Designing a nanobody against a Succinivibrio nuclease domain

The binder covers a face of β-strands, lined with aliphatic and aromatic side chains and bordered by polar loops, on a PD-(D/E)XK nuclease domain-containing protein from Succinivibrio. All structures and outcomes here are model predictions, plausible but untested by experiment.

Target sequence: GDGYADIVFKNADENKAVVIEIKSSASDDDFLQDTKAALEQIEKNRYYEPFLKKVNIKTIYCYAISFYKKDCYIEVKKVK

Starting nanobody: QVQLQESGGGLVQAGSSLRLACAATGSSSIINIMGWYRQAPGKQRGMVAIINTDGETDYADSVKGRFTISRDNAKNTVYLQMNSLKPEDTATYYCHALLLIDVPDPFDVFNYWGQGTQVTVSS

Modelled complex:
């Protein structure tokens, strides 16, 4: 790894799944590019794949979160 | 408002172990993702380990096999067991919490940091 992390969880009603990829940015100027790269990594690796065909999962979100010091930037993409 | 309090840091010799703890207060919900990040002087803050409510984890490559993250959902507390410590692990360790509030699309996301606890590993 290059500092990326992914976690998947379901909400309390178990009808939504969330895939999260986390990256450390070199500066807050890099947030947009780093969150784009994190979303591309989720899509390339298809971390959401186990949830695509589950009938009880109605919605799948992919969150890209990049951190610089105490600041963060969040991008979200809906895949289902 | 969530507040995070770290404990367990200290000065130890290489090869030693330490256990960090971070308690979250001020949340009526179980914190969805908790984790540990670290920052050495002159370096960027980097992820060490993260864990969700189901116990799924992820680790930085540099700590895999040596560090173990765990959590107690009832206490909203996360732990980092650090074994086989190296001088390269010397850093301020920060607790992080990510709270996702279930609302109509998308989730609200709230991000909290602790004040940090120092870990120093001498050779």
């Amino acid at each position: 790894g290059d500092g990326y992390a992914d976690i998947v969880f379901k909400n309390a009603d178990e009808n939504k799944a969330v895939v999260i990829e986390i990256k450390s940015s070199a500066s807050d100027d890099d947030f947009l590019q780093d969150t784009k790269a994190a979303l591309e990594q989720i899509e390339k690796n298809r971390y959401y794949e186990p949830f695509l065909k589950k009938v009880n999962i109605k919605t799948i979100y992919c969150y890209a979160i990049s951190f610089y010091k105490k600041d963060c930037y969040i991008e979200v993409k809906k895949v289902k | 408002q969530v507040q995070l309090q770290e404990s367990g840091g200290g000065l130890v010799q290489a090869g030693s172990s330490l256990r960090l703890a971070c308690a979250a207060t001020g949340s009526s919900s179980i914190i969805n993702i908790m984790g540990w990040y670290r920052q050495a002087p002159g370096k960027q803050r980097g992820m060490v380990a993260i864990i969700n409510t189901d116990g799924e984890t992820d680790y930085a490559d540099s700590v895999k096999g040596r560090f173990t993250i765990s959590r107690d959902n009832a206490k909203n507390t996360v732990y980092l067991q650090m074994n086989s410590l190296k001088p390269e692990d010397t850093a301020t360790y920060y607790c992080h919490a990510l709270l996702l509030i279930d609302v109509p699309d998308p989730f609200d996301v709230f991000n909290y940091w602790g004040q940090g606890t120092q870990v120093t590993v001498s050779s």

Residues are numbered sequentially along each chain, not by an antibody scheme. Every change is made in the binder and judged against the template, the best design so far.

1. In CDR2, Asn52 rests on target Ile7 and hydrogen-bonds to the backbone of Val8. What does N52W do? Result: It underperforms the template in silico, and no reliable pose emerges. The bulky indole probably cannot fit where the small amide meets the strand.

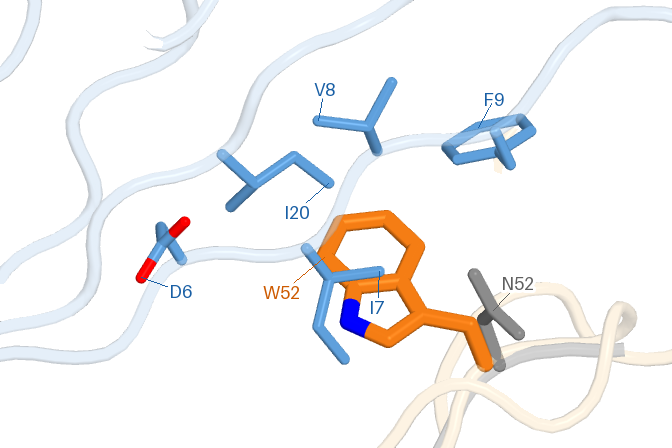
N52W overlaid on the earlier pose near target Ile7, Val8 and Phe9, with the old side chain gray, the new one orange and target residues blue. Only one of the repeated predictions is pictured each time, with dashes for its possible hydrogen bonds; the text follows the consensus of the predictions, so the two can differ.

2. Asp58 in CDR2 touches target Ala5 and bonds to the backbone of Asp6, close to its like charge. Asn111 in CDR3 grazes target Phe67, Lys70 and Cys72. How does D58R + N111H fare? Result: The pair outperforms in silico and joins the template. Arg58 keeps the Ala5 contact, His111 settles on Cys72, and binder Tyr37 reaches Phe67. Relief of charge repulsion may help, though neither change is tested alone.

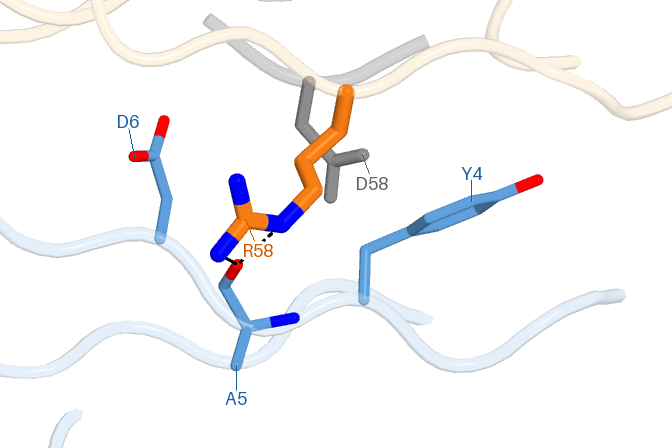
D58R beside target Tyr4, Ala5 and Asp6.

3. Tyr59 in CDR2 has no lasting target contact, while Leu100 in CDR3 lies against target Val18. What follows from Y59F + L100H? Result: The variant underperforms, and the model cannot place it confidently. A polar imidazole may suit this greasy patch poorly, but Phe59 could also contribute.

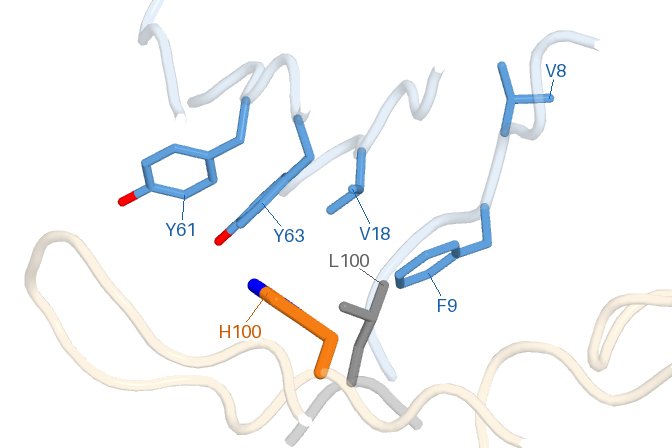
L100H among target Phe9, Val18, Tyr61 and Tyr63.

4. Asp102 in CDR3 hydrogen-bonds to target Asn11. What is the effect of D102L? Result: In silico, it underperforms. Leu102 lies on Asn11 without that bond, and its backbone bonds to Lys16. Binder Asp105 loses its salt bridge to target Lys78, and Phe107 leaves Asn11, so the cost may lie in a disturbed loop.

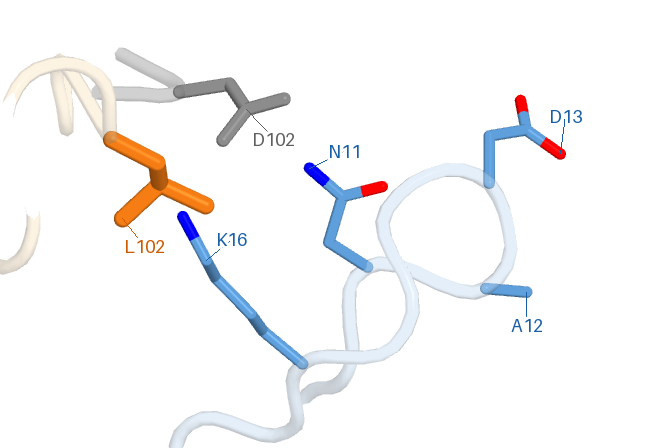
D102L near target Asn11, Asp13 and Lys16.

5. The backbone of Pro104 in CDR3 hydrogen-bonds to target Lys16. How does P104Y compare? Result: It underperforms and yields no dependable pose. Proline restricts backbone rotation, and that restraint may help shape the loop.

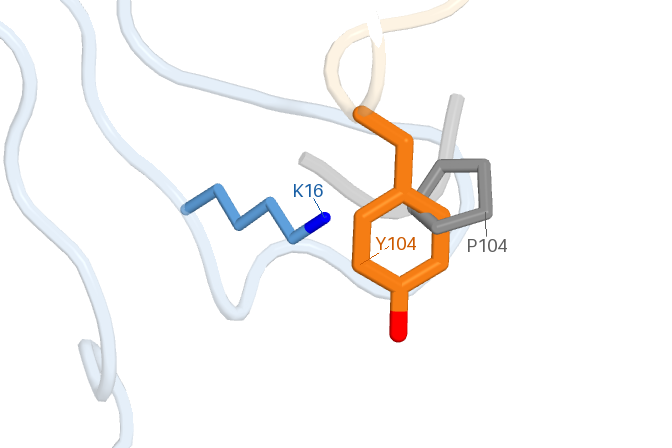
P104Y overlaid on the earlier pose beside target Lys16.

6. Ile50 in CDR2 only brushes target Ile22. What happens with I50A? Result: The variant about matches the template, which stays. Ala50 skims Ile7, while contacts elsewhere are both gained and lost. The larger side chain apparently contributes little here.

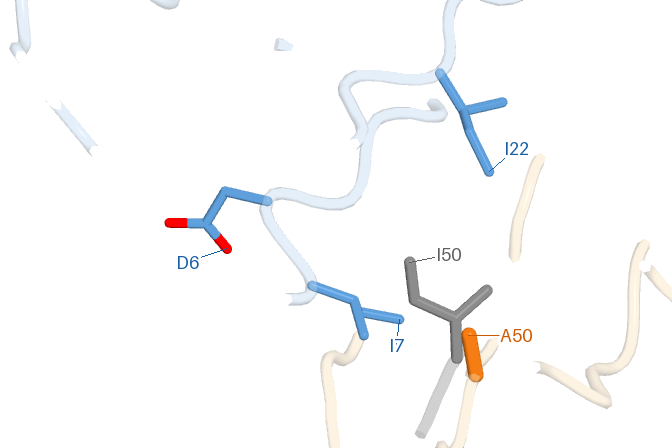
I50A near target Ile7 and Ile22.

7. Asn32 in CDR1 makes no persistent contact with the target. What does N32H bring? Result: Performance in silico is essentially unchanged. His32 leans on target Phe9, but the backbone bonds from binder Val103 and Pro104 to Lys16 disappear, perhaps offsetting the gain.

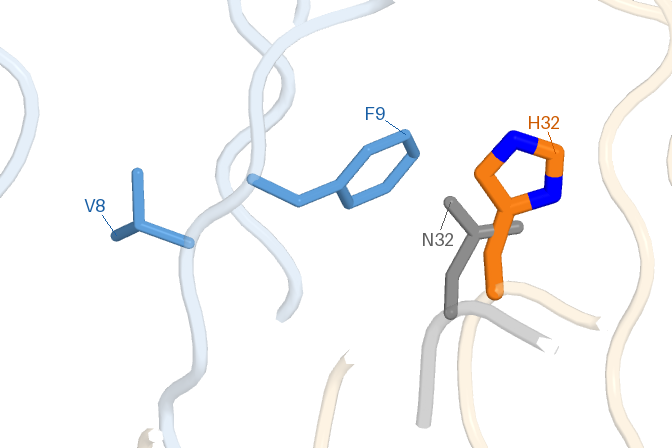
N32H beside target Val8 and Phe9.

8. Pro106 in CDR3 sits against target Tyr61. How does P106M fare? Result: It draws level with the template and is not kept. Met106 retains the packing and adds a backbone bond to Tyr61, while binder Asp105 trades its side-chain contacts there for a backbone bond. The loop seems to swap comparable interactions.

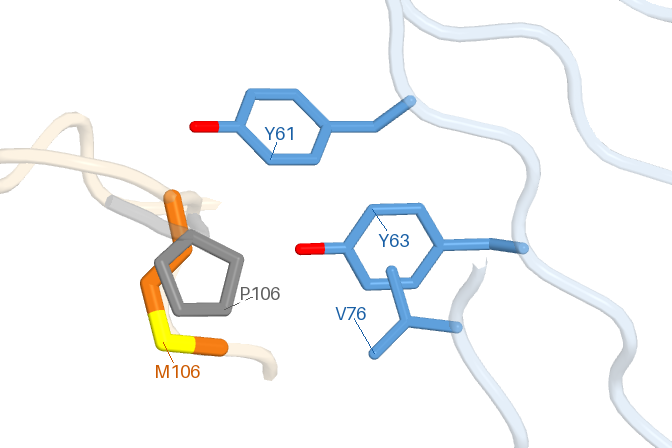
P106M near target Tyr61, Tyr63 and Val76.

9. Glu56 in CDR2 lightly touches target Ile7. What comes of reversing its charge with E56R? Result: The model finds little difference. Arg56 forms a salt bridge with target Asp6 and bonds to its backbone, but binder Val103 and Pro104 release Lys16. A salt bridge open to water may be worth little.

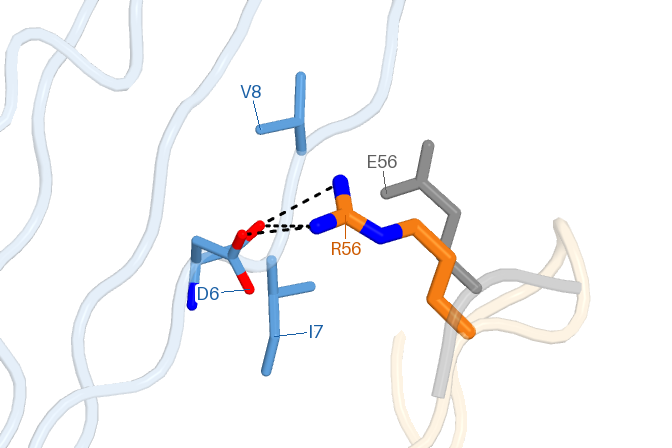
E56R beside target Asp6, Ile7 and Val8.

10. In CDR3, Leu98 presses on target Ile65 and Asp102 bonds to Asn11. What does L98W + D102I do? Result: This combination underperforms, with no trustworthy pose. Tryptophan may crowd Ile65, and isoleucine may unsettle the loop as leucine seemed to, but their effects cannot be separated.

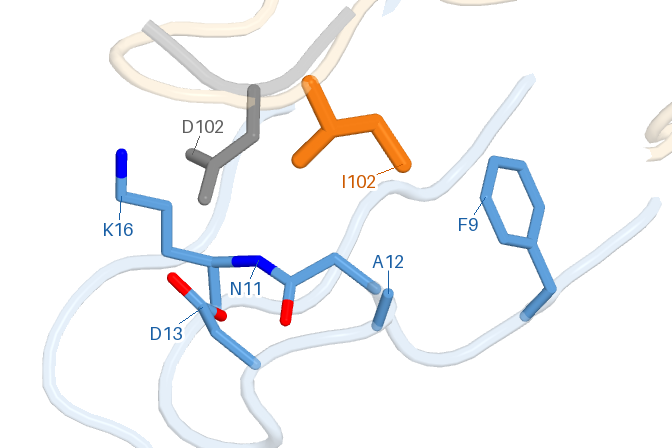
D102I near target Phe9, Asn11, Asp13 and Lys16.

11. Asp102 still holds its hydrogen bond to target Asn11. How does D102Y compare? Result: It performs about as well as the template. Tyr102 lies along target Lys16, which also gains a salt bridge from binder Asp105. The acid is thus dispensable, and these contacts may supply compensation that leucine did not.

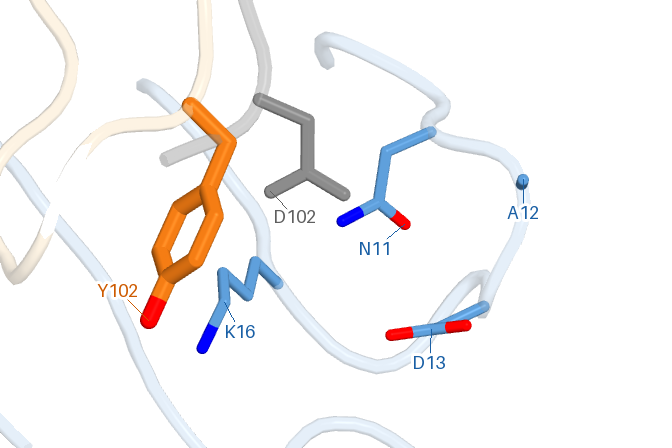
D102Y near target Asn11, Asp13 and Lys16.

12. Asn52 rests on target Ile7, and the Pro104 backbone bonds to Lys16. What is the effect of N52Q + P104S? Result: In silico, the pair underperforms. Gln52 touches Ile7 and bonds to the Val8 backbone, and Ser104 meets Tyr61. However, the pose shifts, pulling binder Tyr37 off Phe67 and Leu100 off Val18. Either the longer amide or the looser loop could be responsible.

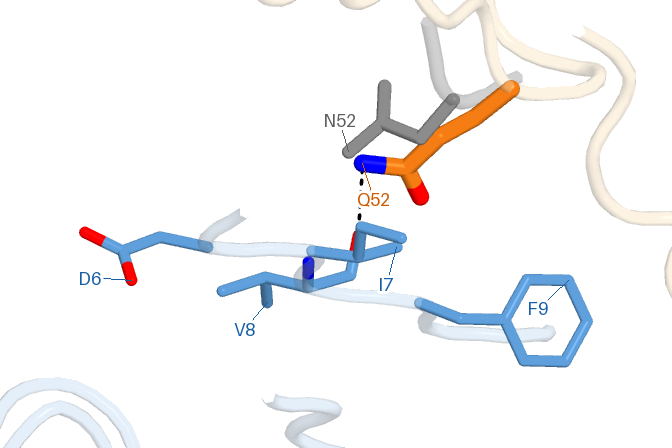
N52Q beside target Ile7, Val8 and Phe9.

13. Thr53 in CDR2 has no steady partner on the target, and Pro106 lies on target Tyr61. What happens with T53I + P106G? Result: The two come out even with the template and are left behind. Ile53 finds no partner either. Gly106 makes a backbone bond to Lys16 as Pro104 loses its own, which looks like a simple exchange.

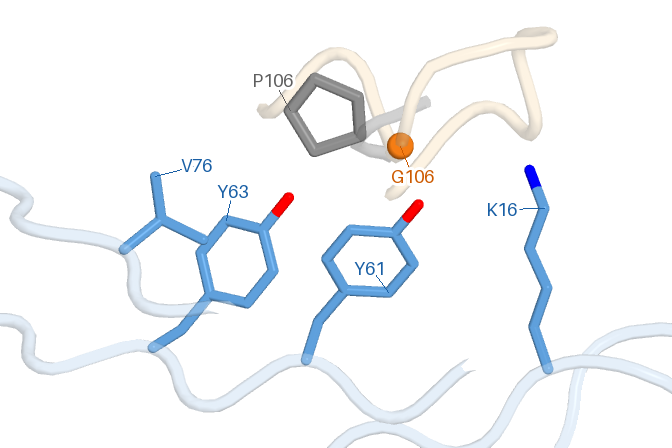
P106G near target Lys16, Tyr61 and Tyr63.

14. Ile50 remains in faint contact with target Ile22. What does I50M do? Result: There is no clear change in silico. Flexible Met50 reaches both Ile7 and Ile22, yet does no better than alanine did, suggesting that extra packing here matters little.

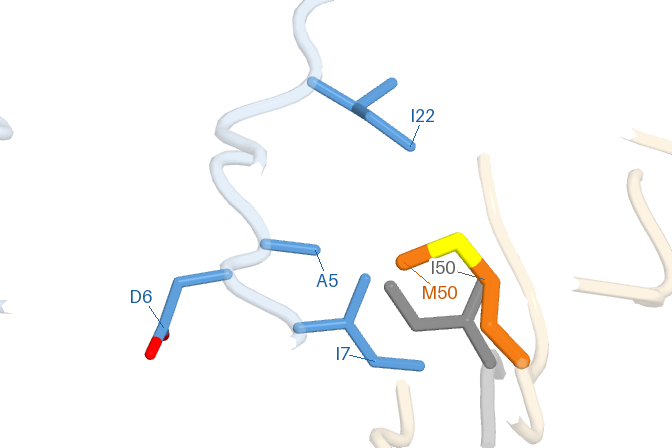
I50M near target Ile7 and Ile22.

15. Leu100 packs against target Val18. How does L100F fare? Result: It outperforms by a wide margin in silico and becomes the template. Phe100 spans target Phe9, Val18, Ile20 and Tyr63, and binder Arg58 gains a bond to the Asp6 backbone. The broad, nonpolar ring probably fills a hydrophobic patch that leucine only partly covered.

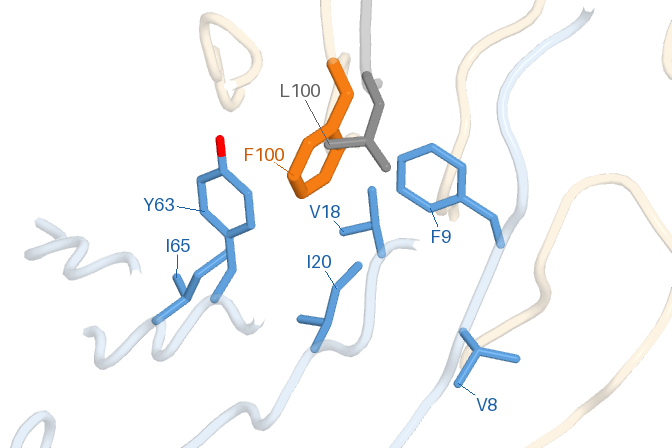
L100F among target Phe9, Val18, Ile20 and Tyr63.

16. Pro106 now touches target Tyr61 and Val76. What does P106G do by itself? Result: It outperforms the template and is carried forward. The Gly106 backbone bonds to both Lys16 and Tyr61, although binder Phe107 loses its backbone bond to Tyr63. Glycine's flexibility and free NH may let the loop settle closer. The difference from trial 13 could reflect either the arrival of Phe100 or the absence of Ile53.

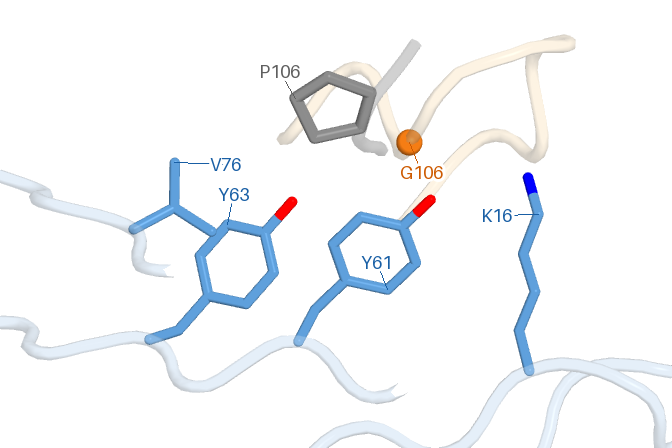
P106G near target Lys16, Tyr61 and Val76.

17. In this template, Ile50 rests on target Ile7. How does I50Y compare? Result: It underperforms in silico, even though Tyr50 touches both Ala5 and Ile7. The contacts do not explain the decline; a rigid ring may fit less easily than the aliphatic side chains tried here.

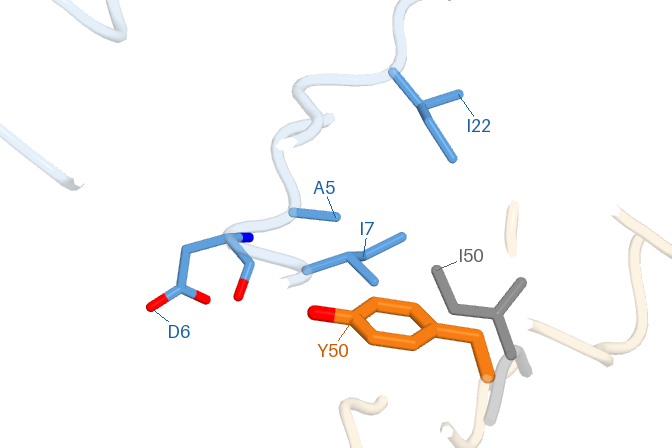
I50Y near target Ala5, Ile7 and Ile22.

18. Phe100 covers target Phe9, Val18, Ile20 and Tyr63, while Pro104 just brushes Lys16. What follows from F100Y + P104L? Result: The variant underperforms severely. Tyr100 lacks the Tyr63 contact, binder Ile33 leaves Ile20, and Leu104 still only grazes Lys16. Burying a hydroxyl among nonpolar groups is a plausible cost, but so is losing the proline.

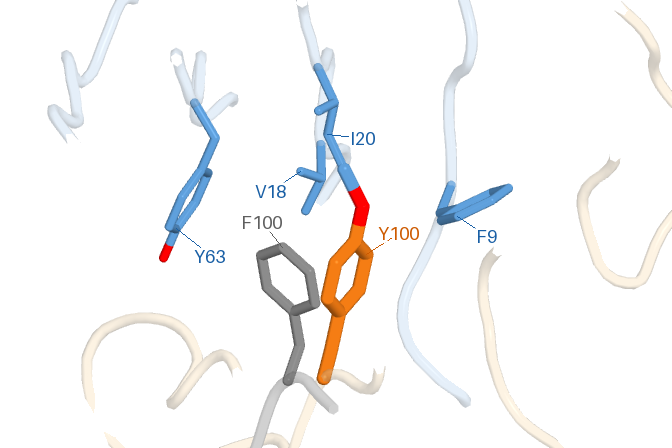
F100Y among target Phe9, Val18, Ile20 and Tyr63.

19. Ile50 touches target Ile7, and Arg58 now forms a salt bridge with Asp6. What does I50D + R58K do? Result: The pair heavily underperforms in silico, and no credible pose is found. Asp50 would put a charge beside nonpolar Ile7 and near acidic Asp6, while lysine lacks arginine's broad bonding group. Either could contribute.

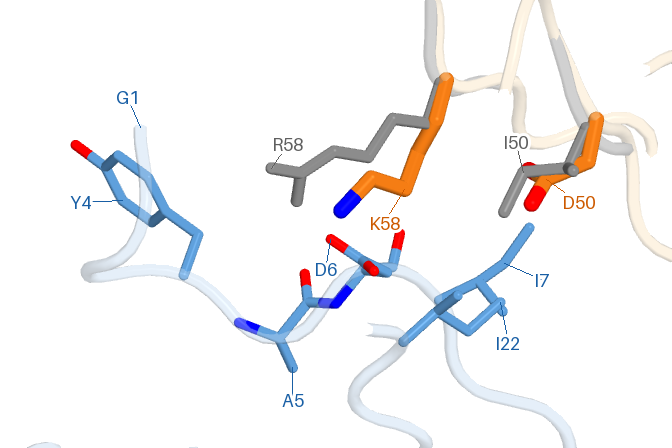
I50D + R58K overlaid on the earlier pose near target Ala5, Asp6, Ile7 and Ile22.

The best design is the template from trial 16, carrying D58R + L100F + P106G + N111H. It far outperforms the starting nanobody in silico, and its interface is modelled with confidence.

Final nanobody: QVQLQESGGGLVQAGSSLRLACAATGSSSIINIMGWYRQAPGKQRGMVAIINTDGETRYADSVKGRFTISRDNAKNTVYLQMNSLKPEDTATYYCHALLFIDVPDGFDVFHYWGQGTQVTVSS

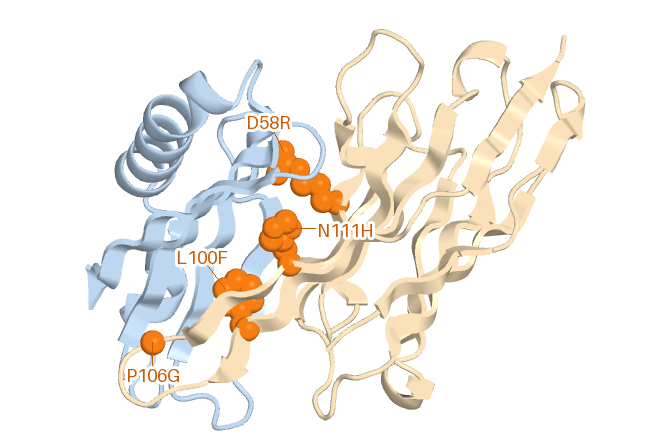
The final complex, with the target pale blue, the binder pale orange and the side chains that differ from the start shown as orange spheres.

The predictions favor, above all, a nonpolar aromatic ring at binder position 100, where phenylalanine covers target Phe9, Val18, Ile20 and Tyr63. Binder Ile33, Leu98, Phe107 and Val109 extend that hydrophobic cover, and Tyr37, His96 and Trp113 gather around target Phe67. Along target Lys16 and Tyr61, the model prefers a CDR3 that offers backbone hydrogen bonds, with glycine at 106 and proline kept at 104. Binder position 102 accepts aspartate or tyrosine.

On the CDR2 side, the predictions favor a small amide at 52 beside target Val8 and an aliphatic side chain at 50 near Ile7. Arginine at 58 complements target Asp6, though its benefit is seen only together with His111, which packs on target Cys72.

The predictions disfavor tryptophan at 52, tyrosine at 50 or 104, and leucine at 102. Polar rings at 100, tryptophan at 98 and an acid at 50 are also suspect, though each appears only in a paired change. Extra contacts from positions 32, 50 and 56 bring no predicted gain.